Engineer: The target is a DUF7673 family protein from Gammaproteobacteria: MATQPNQQSNRKQAQALVRSLVDLAMGDTGAASAAAQVLLSCYDGSSFHLCIRDMCVLDKQHYQAALLLINLRVLDGIEPQELFDDYKLFPKIAERWKDHLHYQVRGNDHG

The starting binder is a nanobody, numbered sequentially: QVQLQESGGGLVQPGGSLRLSCAASGSTSNINRMGWYRQVPGKERELVATIGNLGVTIFADSARGRFTISRGNAKNTVYLQMNNLKPEDTAVYYCWSKSRSSPEEGTWGQGTQVTVSS

Backbone model:
């Protein structure tokens, strides 16, 4: 049940949706690299580039979370790491994926 | 260029309230996030609260529950309602804004002093 007793629900809701992408990115499924691509492109866009095709492998729930994250980054000016107190979280995701996502950007062009 | 003008600072007793205001002027159409940082002499400037165009707020732990942040209808003004003030809240409060056209760097106001003292 949705119980909402406090005034910070916007942040917690955004955090939960982005957390679902983080969990996917740190997991072992075929969509993990897609989740990482979205997250890291919002975190460090100079290093990680989102290809729209990457998002095709996300299920509906994670696709909707990815759209929210993109809106937050572009329209709200928030970077995803700001939603979490653990300052090591996004550097850890980046370290796991940096060599793969460089290849994944190119590989996604080839299908 | 964006210019930020703070107002509403002052002296207040512990337990009291203040409302800070900040108005942005200049090239404001691309502002997507505004808020407040504060600085105690000898310490680094620290986040207090920010709010974006979609209404997502970020609060430092020290401000959560006591402070409220909001934007005006035109989204060129940000307000910080500070309740139950403590001596530890004494600082210079700086308005801050972030623009889509300069996503890596924000703009700072000149600051307004808040002093919480009996």
């Amino acid at each position: 049940m949705a119980t909402q007793p406090n005034q910070q629900s916007n942040r917690k809701q955004a955090q939960a949706l982005v957390r679902s992408l983080v969990d996917l990115a740190m997991g072992d499924t075929g969509a993990a690299s897609a989740a990482a691509q979205v997250l890291l492109s919002c975190y460090d866009g100079s290093s990680f580039h989102l290809c729209i095709r990457d998002m095709c492998v996300l299920d509906k729930q994670h696709y909707q979370a990815a759209l929210l994250l993109i809106n937050l980054r572009v329209l709200d000016g928030i970077e995803p790491q700001e939603l979490f107190d653990d300052y090591k979280l996004f550097p850890k995701i980046a370290e796991r994926w940096k060599d793969h996502l460089h290849y994944q950007v190119r590989g996604n062009d080839h299908g | 260029q964006v210019q930020l003008q703070e107002s509403g600072g002052g002296l207040v007793q512990p337990g009291g309230s203040l409302r800070l205001s900040c108005a942005a002027s200049g090239s404001t159409s691309n502002i997507n996030r505004m808020g407040w940082y504060r600085q105690v002499p000898g310490k680094e400037r620290e986040l207090v609260a920010t709010i974006g165009n979609l209404g997502v707020t970020i609060f430092a732990d020290s401000a959560r529950g006591r402070f409220t942040i909001s934007r005006g209808n035109a989204k060129n003004t940000v307000y910080l309602q500070m309740n139950n003030l403590k001596p530890e809240d004494t600082a210079v409060y700086y308005c801050w804004s972030k623009s889509r056209s300069s996503p890596e760097e924000g703009t700072w106001g000149q600051g307004t002093q808040v002093t919480v003292s009996s």

Where does it sit?

Analyst: Against the target's helical stretches around Gln7 to Arg11, Asn71 to Asp76 and Glu82, and the loop from Gly77 to Glu79. Every structure and outcome here is computed, with no assay behind it.

Engineer: Each trial changes the baseline, the best binder so far. Is p.Arg33Lys, in CDR1, a predicted gain, loss or neutral?

Analyst: A large loss. Arg33 forms a salt bridge with target Asp76, hydrogen-bonds to its backbone and rests against Gly77 and Ile78. With lysine, the binder has no reliable placement, so positive charge alone seems insufficient.

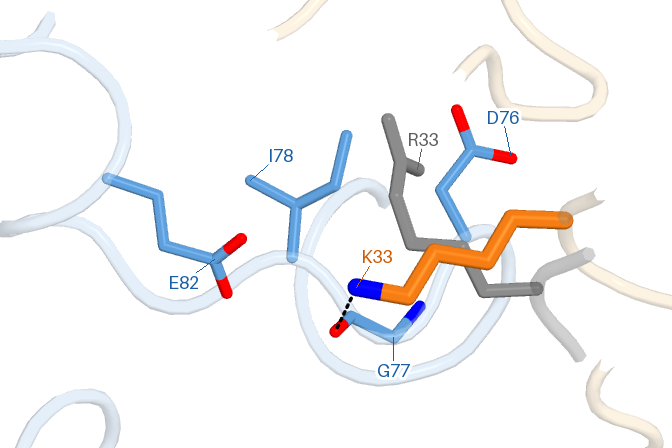
Binder p.Arg33Lys near target Asp76, Gly77 and Ile78, with the old side chain gray, the new one orange and target residues blue. Each close-up shows one of several predicted models, with close polar atoms joined by dashes; the text goes by what most predictions agree on, which may be fewer bonds.

Engineer: Does p.Pro103Val, in CDR3, raise predicted binding?

Analyst: No, it lowers it. Proline grazes target Arg73 and Glu79, while valine makes no lasting contact, and binder Gly55 loses its backbone hydrogen bond to Asp76. Proline's rigidity may help shape the loop.

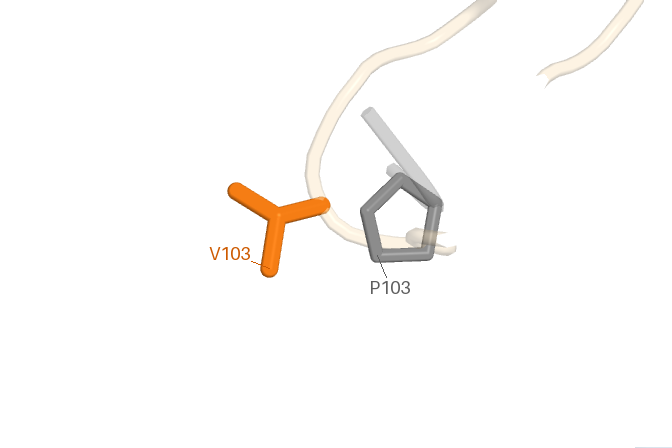
Binder p.Pro103Val, the old binder overlaid on the new pose, with no target residue near enough to draw.

Engineer: Does p.Arg33Ile do anything to predicted binding?

Analyst: Yes, it weakens it greatly, leaving the pose uncertain. Isoleucine offers neither the charge nor the hydrogen-bond donors that arginine presents to target Asp76.

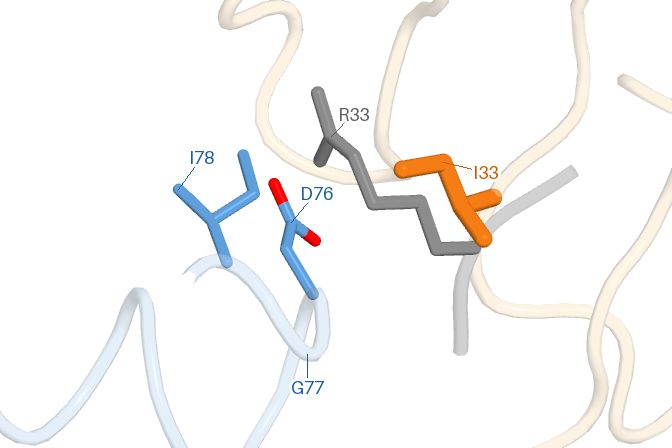
Binder p.Arg33Ile near target Asp76, Gly77 and Ile78.

Engineer: Is p.Ile58Val, in CDR2, expected to strengthen binding?

Analyst: Yes, and it joins the baseline. Isoleucine touches target Arg11 and Ile78; valine touches Ile78 and Glu82. The loop seems to settle better: binder Val56 and Thr57 gain backbone hydrogen bonds to Asp76 and Arg11 respectively, and Leu54 reaches Leu72.

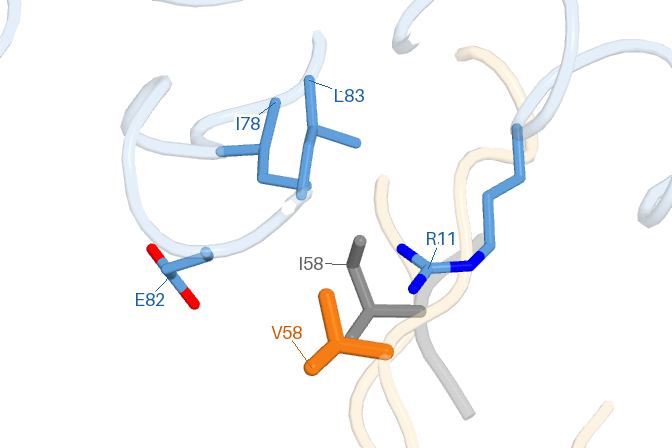
Binder p.Ile58Val near target Arg11, Ile78 and Glu82.

Engineer: How would you label the prediction for p.Lys98Arg, in CDR3?

Analyst: A gain, and it is kept. Lysine pairs with target Glu79 but lies near the like-charged Arg73. Arginine keeps the hydrogen bond to Gly77's backbone, lies against Gly77 and Glu79, and pairs with Glu82, clear of Arg73. That plausibly outweighs losses elsewhere, including binder Arg33's hydrogen bond to Asp76's backbone.

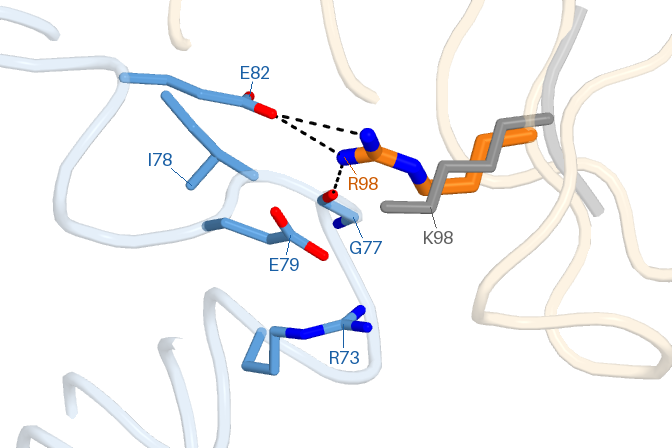
Binder p.Lys98Arg near target Arg73, Gly77, Glu79 and Glu82.

Engineer: Say whether p.Asn53Leu, in CDR2, raises predicted binding.

Analyst: It lowers it. The residue's own backbone hydrogen bond to target Asp76 survives, but binder Val56 loses its bond to Asp76, and Pro103 its bond to Arg73. The cost looks indirect, perhaps through loop shape.

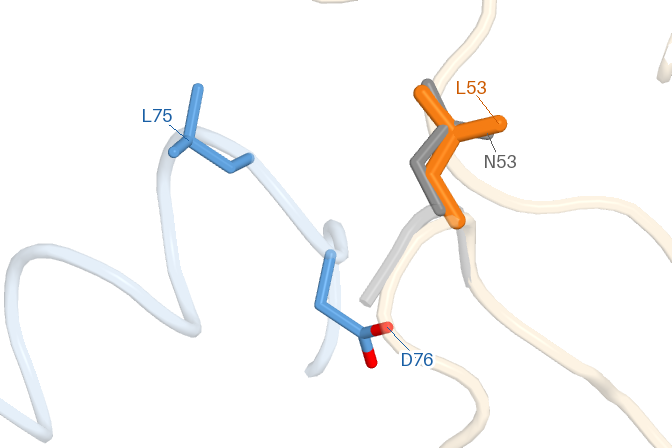
Binder p.Asn53Leu near target Leu75 and Asp76.

Engineer: Does p.Arg33Ser have any predicted effect?

Analyst: Yes, it weakens binding sharply, and no dependable pose emerges. Serine is polar, but presumably too short to replace the salt bridge to target Asp76 or cover Gly77 and Ile78.

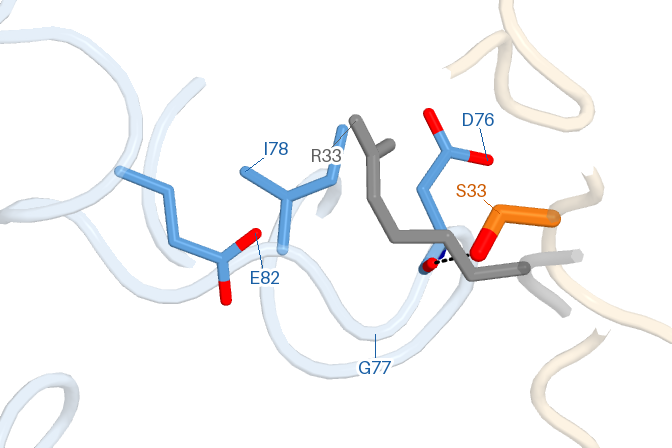
Binder p.Arg33Ser near target Asp76, Gly77 and Ile78.

Engineer: Are p.Ser29Phe, p.Val58Leu and p.Gly106Arg together expected to help?

Analyst: No, they probably weaken binding greatly, and the complex cannot be placed with confidence. Ser29 in CDR1 and Gly106 in CDR3 have no stable target contacts, and Val58 only brushes the target, so the contacts don't explain this.

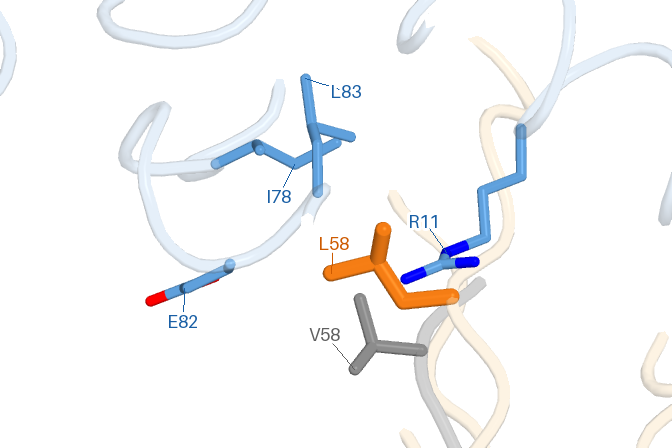
Binder p.Val58Leu near target Arg11, Ile78 and Glu82.

Engineer: What is the predicted verdict on p.Ile51Leu, p.Thr57Gly and p.Ser101Gly together?

Analyst: A gain, so all three enter the baseline. In CDR2, Leu51 nestles against target Gln7, which isoleucine only skims, while Gly57 gives up most of threonine's contact there. Position 101 in CDR3 stays off the target. Binder Arg33 regains its hydrogen bond to Asp76's backbone, and Val56 meets Arg11. No single change can take the credit.

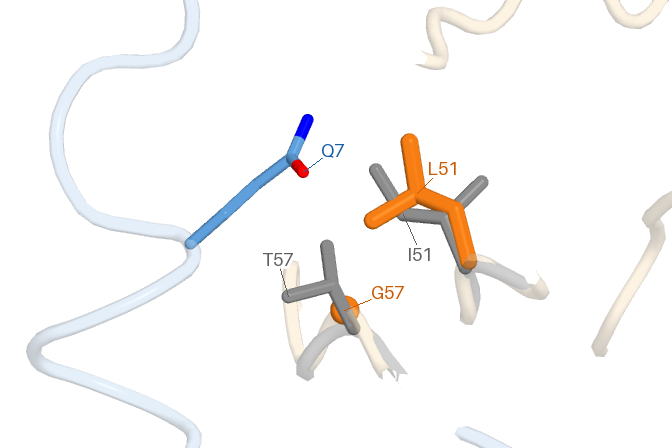
Binder p.Thr57Gly and p.Ile51Leu near target Gln7.

Engineer: Do p.Val58Leu, p.Arg100Met and p.Glu104Asp raise predicted binding?

Analyst: No, they lower it steeply. Leu58 sits more firmly against target Ile78 and Glu82, CDR3 position 100 moves from Val74 to Leu75, and position 104 still has no steady partner. Binder Asn32 and Arg33 lose contact with Gly77, and Leu54 with Leu75, suggesting a disturbed central grip.

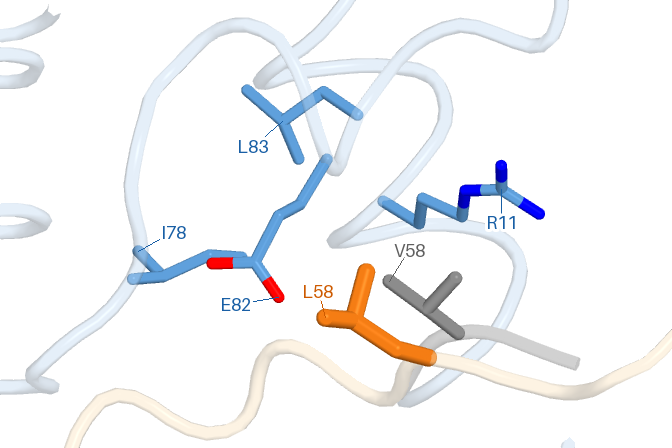
Binder p.Val58Leu near target Arg11, Ile78 and Glu82.

Engineer: Do p.Gly55Asp, p.Arg98Ser and p.Arg100Tyr alter predicted binding?

Analyst: Yes, they weaken it greatly. Asp55 keeps glycine's backbone hydrogen bond to target Asn10 but loses the one to Asp76, whose charge may repel it. Ser98 gives up arginine's hold on Gly77, Glu79 and Glu82. Tyr100 trades Val74 for Leu75, hydrogen-bonding to its backbone, and binder Arg33 switches from Asp76 to Glu82. The blame cannot be apportioned.

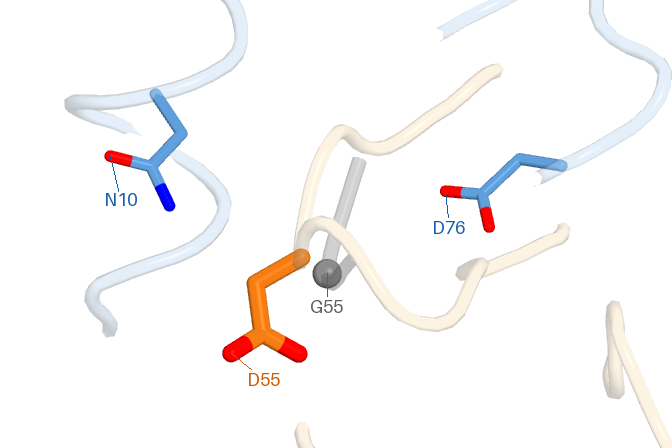
Binder p.Gly55Asp near target Asn10 and Asp76.

Engineer: Is p.Val58Leu alone likely to strengthen binding?

Analyst: No, the prediction is about neutral, so valine stays. Leucine leans on target Arg11 and Ile78, where valine just brushes Ile78 and Glu82. Extra contact here brings no evident benefit.

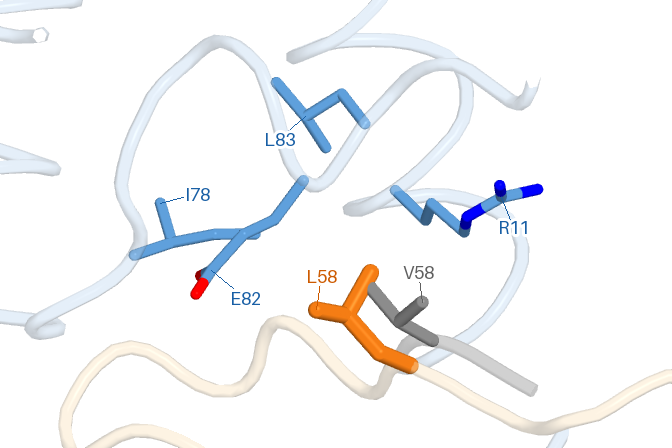
Binder p.Val58Leu near target Arg11, Ile78 and Glu82.

Engineer: Label the prediction for p.Gly52Ser, in CDR2.

Analyst: A large loss, with no trustworthy pose. Gly52 lies at the edge of contact with target Asp76. Even a small side chain may crowd that spot or distort the loop around it.

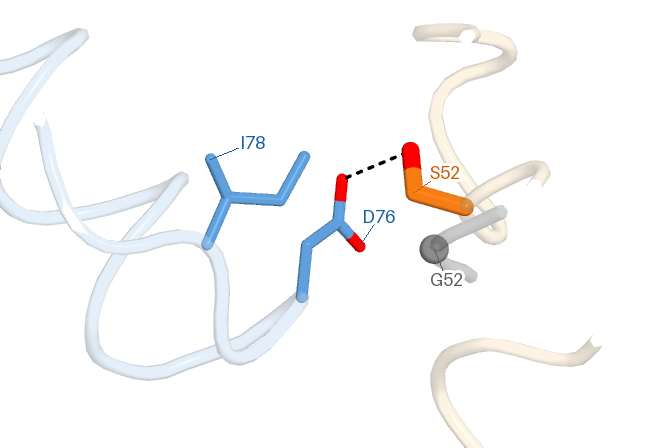
Binder p.Gly52Ser near target Asp76 and Ile78.

Engineer: Do p.Arg33Tyr, p.Gly52Arg and p.Leu54Met improve predicted binding?

Analyst: No, it falls sharply and the placement is unresolved. Tyrosine cannot form the salt bridge to target Asp76, arginine adds bulk at 52, and methionine replaces a leucine fitted against Leu72, Leu75 and Asp76. Their separate effects are unknown.

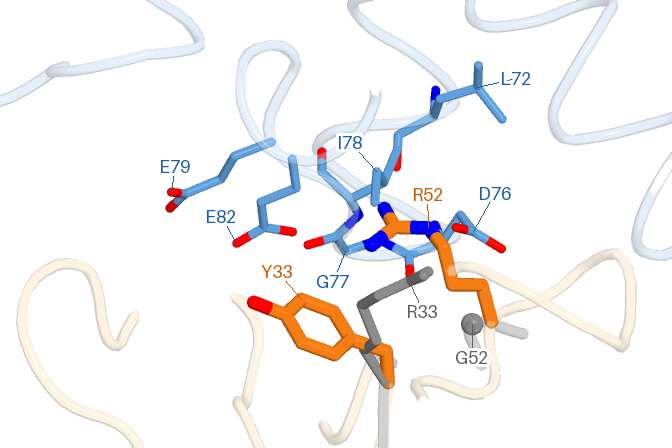
Binder p.Arg33Tyr and p.Gly52Arg, overlaid on the earlier pose, near target Leu72, Asp76, Gly77 and Ile78.

Engineer: Do p.Asn32His, p.Arg33Leu and p.Arg98His do anything to predicted binding?

Analyst: Yes, they weaken it greatly, leaving no credible pose. They replace Asn32, which hydrogen-bonds to target Val74's backbone, and the arginines that pair with Asp76, Glu79 and Glu82. Leucine and mostly neutral histidine are presumably poor partners for those acids.

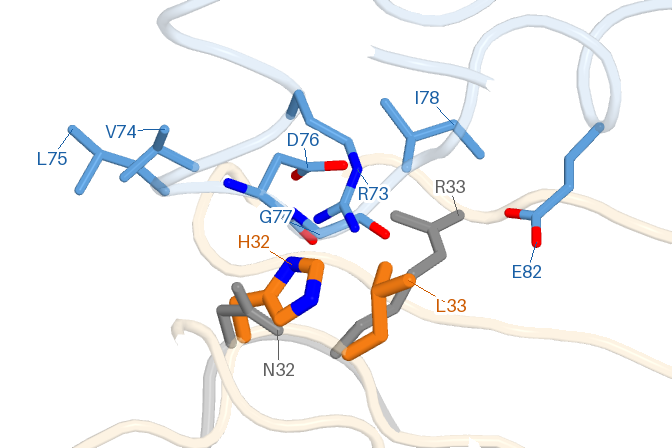
Binder p.Asn32His and p.Arg33Leu, overlaid on the earlier pose, near target Val74, Asp76, Gly77 and Ile78.

Engineer: On the present baseline, are p.Ser29Phe, p.Val58Leu and p.Gly106Arg expected to strengthen binding?

Analyst: No, they are probably neutral and are not kept. Phe29 finds no partner, Leu58 touches target Arg11, Ile78 and Glu82, and Arg106 pairs with Glu79. Binder Glu104 pairs with Arg73, but Arg98 loses Glu82 and nears Arg73. This set fares far worse on the earlier baseline, so context may matter.

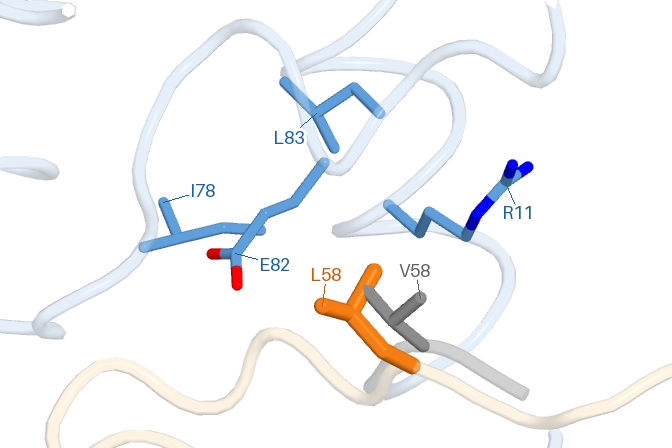
Binder p.Val58Leu near target Arg11, Ile78 and Glu82.

Engineer: Is p.Gly106Arg alone a predicted gain, loss or neutral?

Analyst: About neutral, so glycine stays. Arg106 adds a salt bridge to target Glu79, and binder Glu104 one to Arg73. However, Arg98 sits near the like-charged Arg73 and Arg100 loses Val74, which may cancel the benefit.

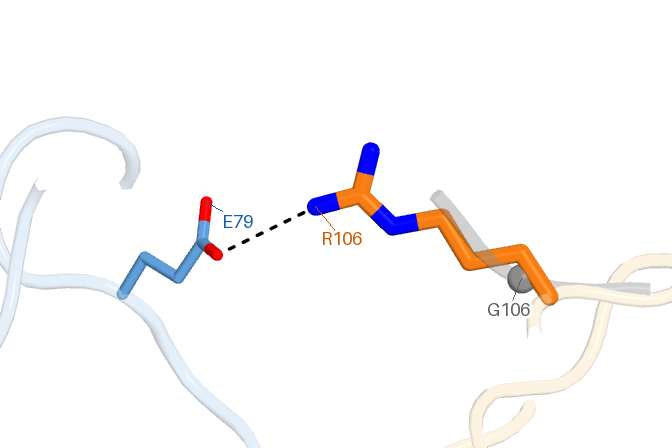
Binder p.Gly106Arg near target Glu79.

Engineer: Which design is best overall?

Analyst: The one carrying p.Ile51Leu, p.Thr57Gly, p.Ile58Val, p.Lys98Arg and p.Ser101Gly. It is predicted to bind far better than the start, with a confidently modelled interface: QVQLQESGGGLVQPGGSLRLSCAASGSTSNINRMGWYRQVPGKERELVATLGNLGVGVFADSARGRFTISRGNAKNTVYLQMNNLKPEDTAVYYCWSRSRGSPEEGTWGQGTQVTVSS

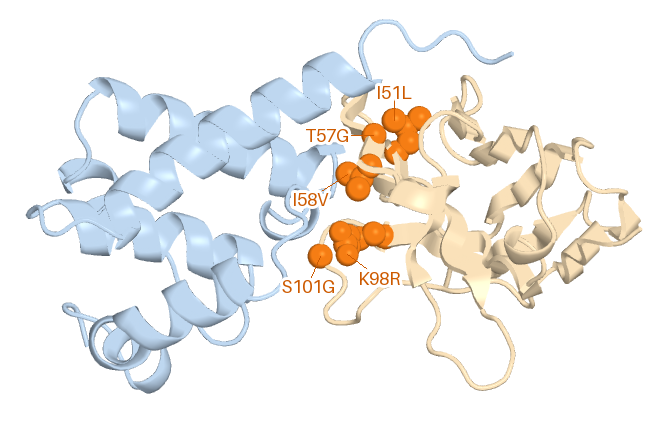
The whole final complex, with the target pale blue, the binder pale orange and side chains that differ from the start as orange spheres.

Engineer: What does this target want from a binder?

Analyst: The predictions favor a grip centered on target Asp76, held by binder Arg33 and the backbone of residues 53 to 56. Arg98 serves target Glu79 and Glu82, Asn32 bonds to Val74's backbone, and Leu54 covers Leu72 and Leu75. They also favor glycine at 52, asparagine at 53, proline at 103 and valine or leucine at 58, with Leu51, Gly57 and Gly101 supported only as a set.

They argue against replacing Arg33, even with lysine, or adding a side chain at 52, and more tentatively against an acid at 55 or a short side chain at 98. Extra salt bridges from around position 106 bring no predicted gain.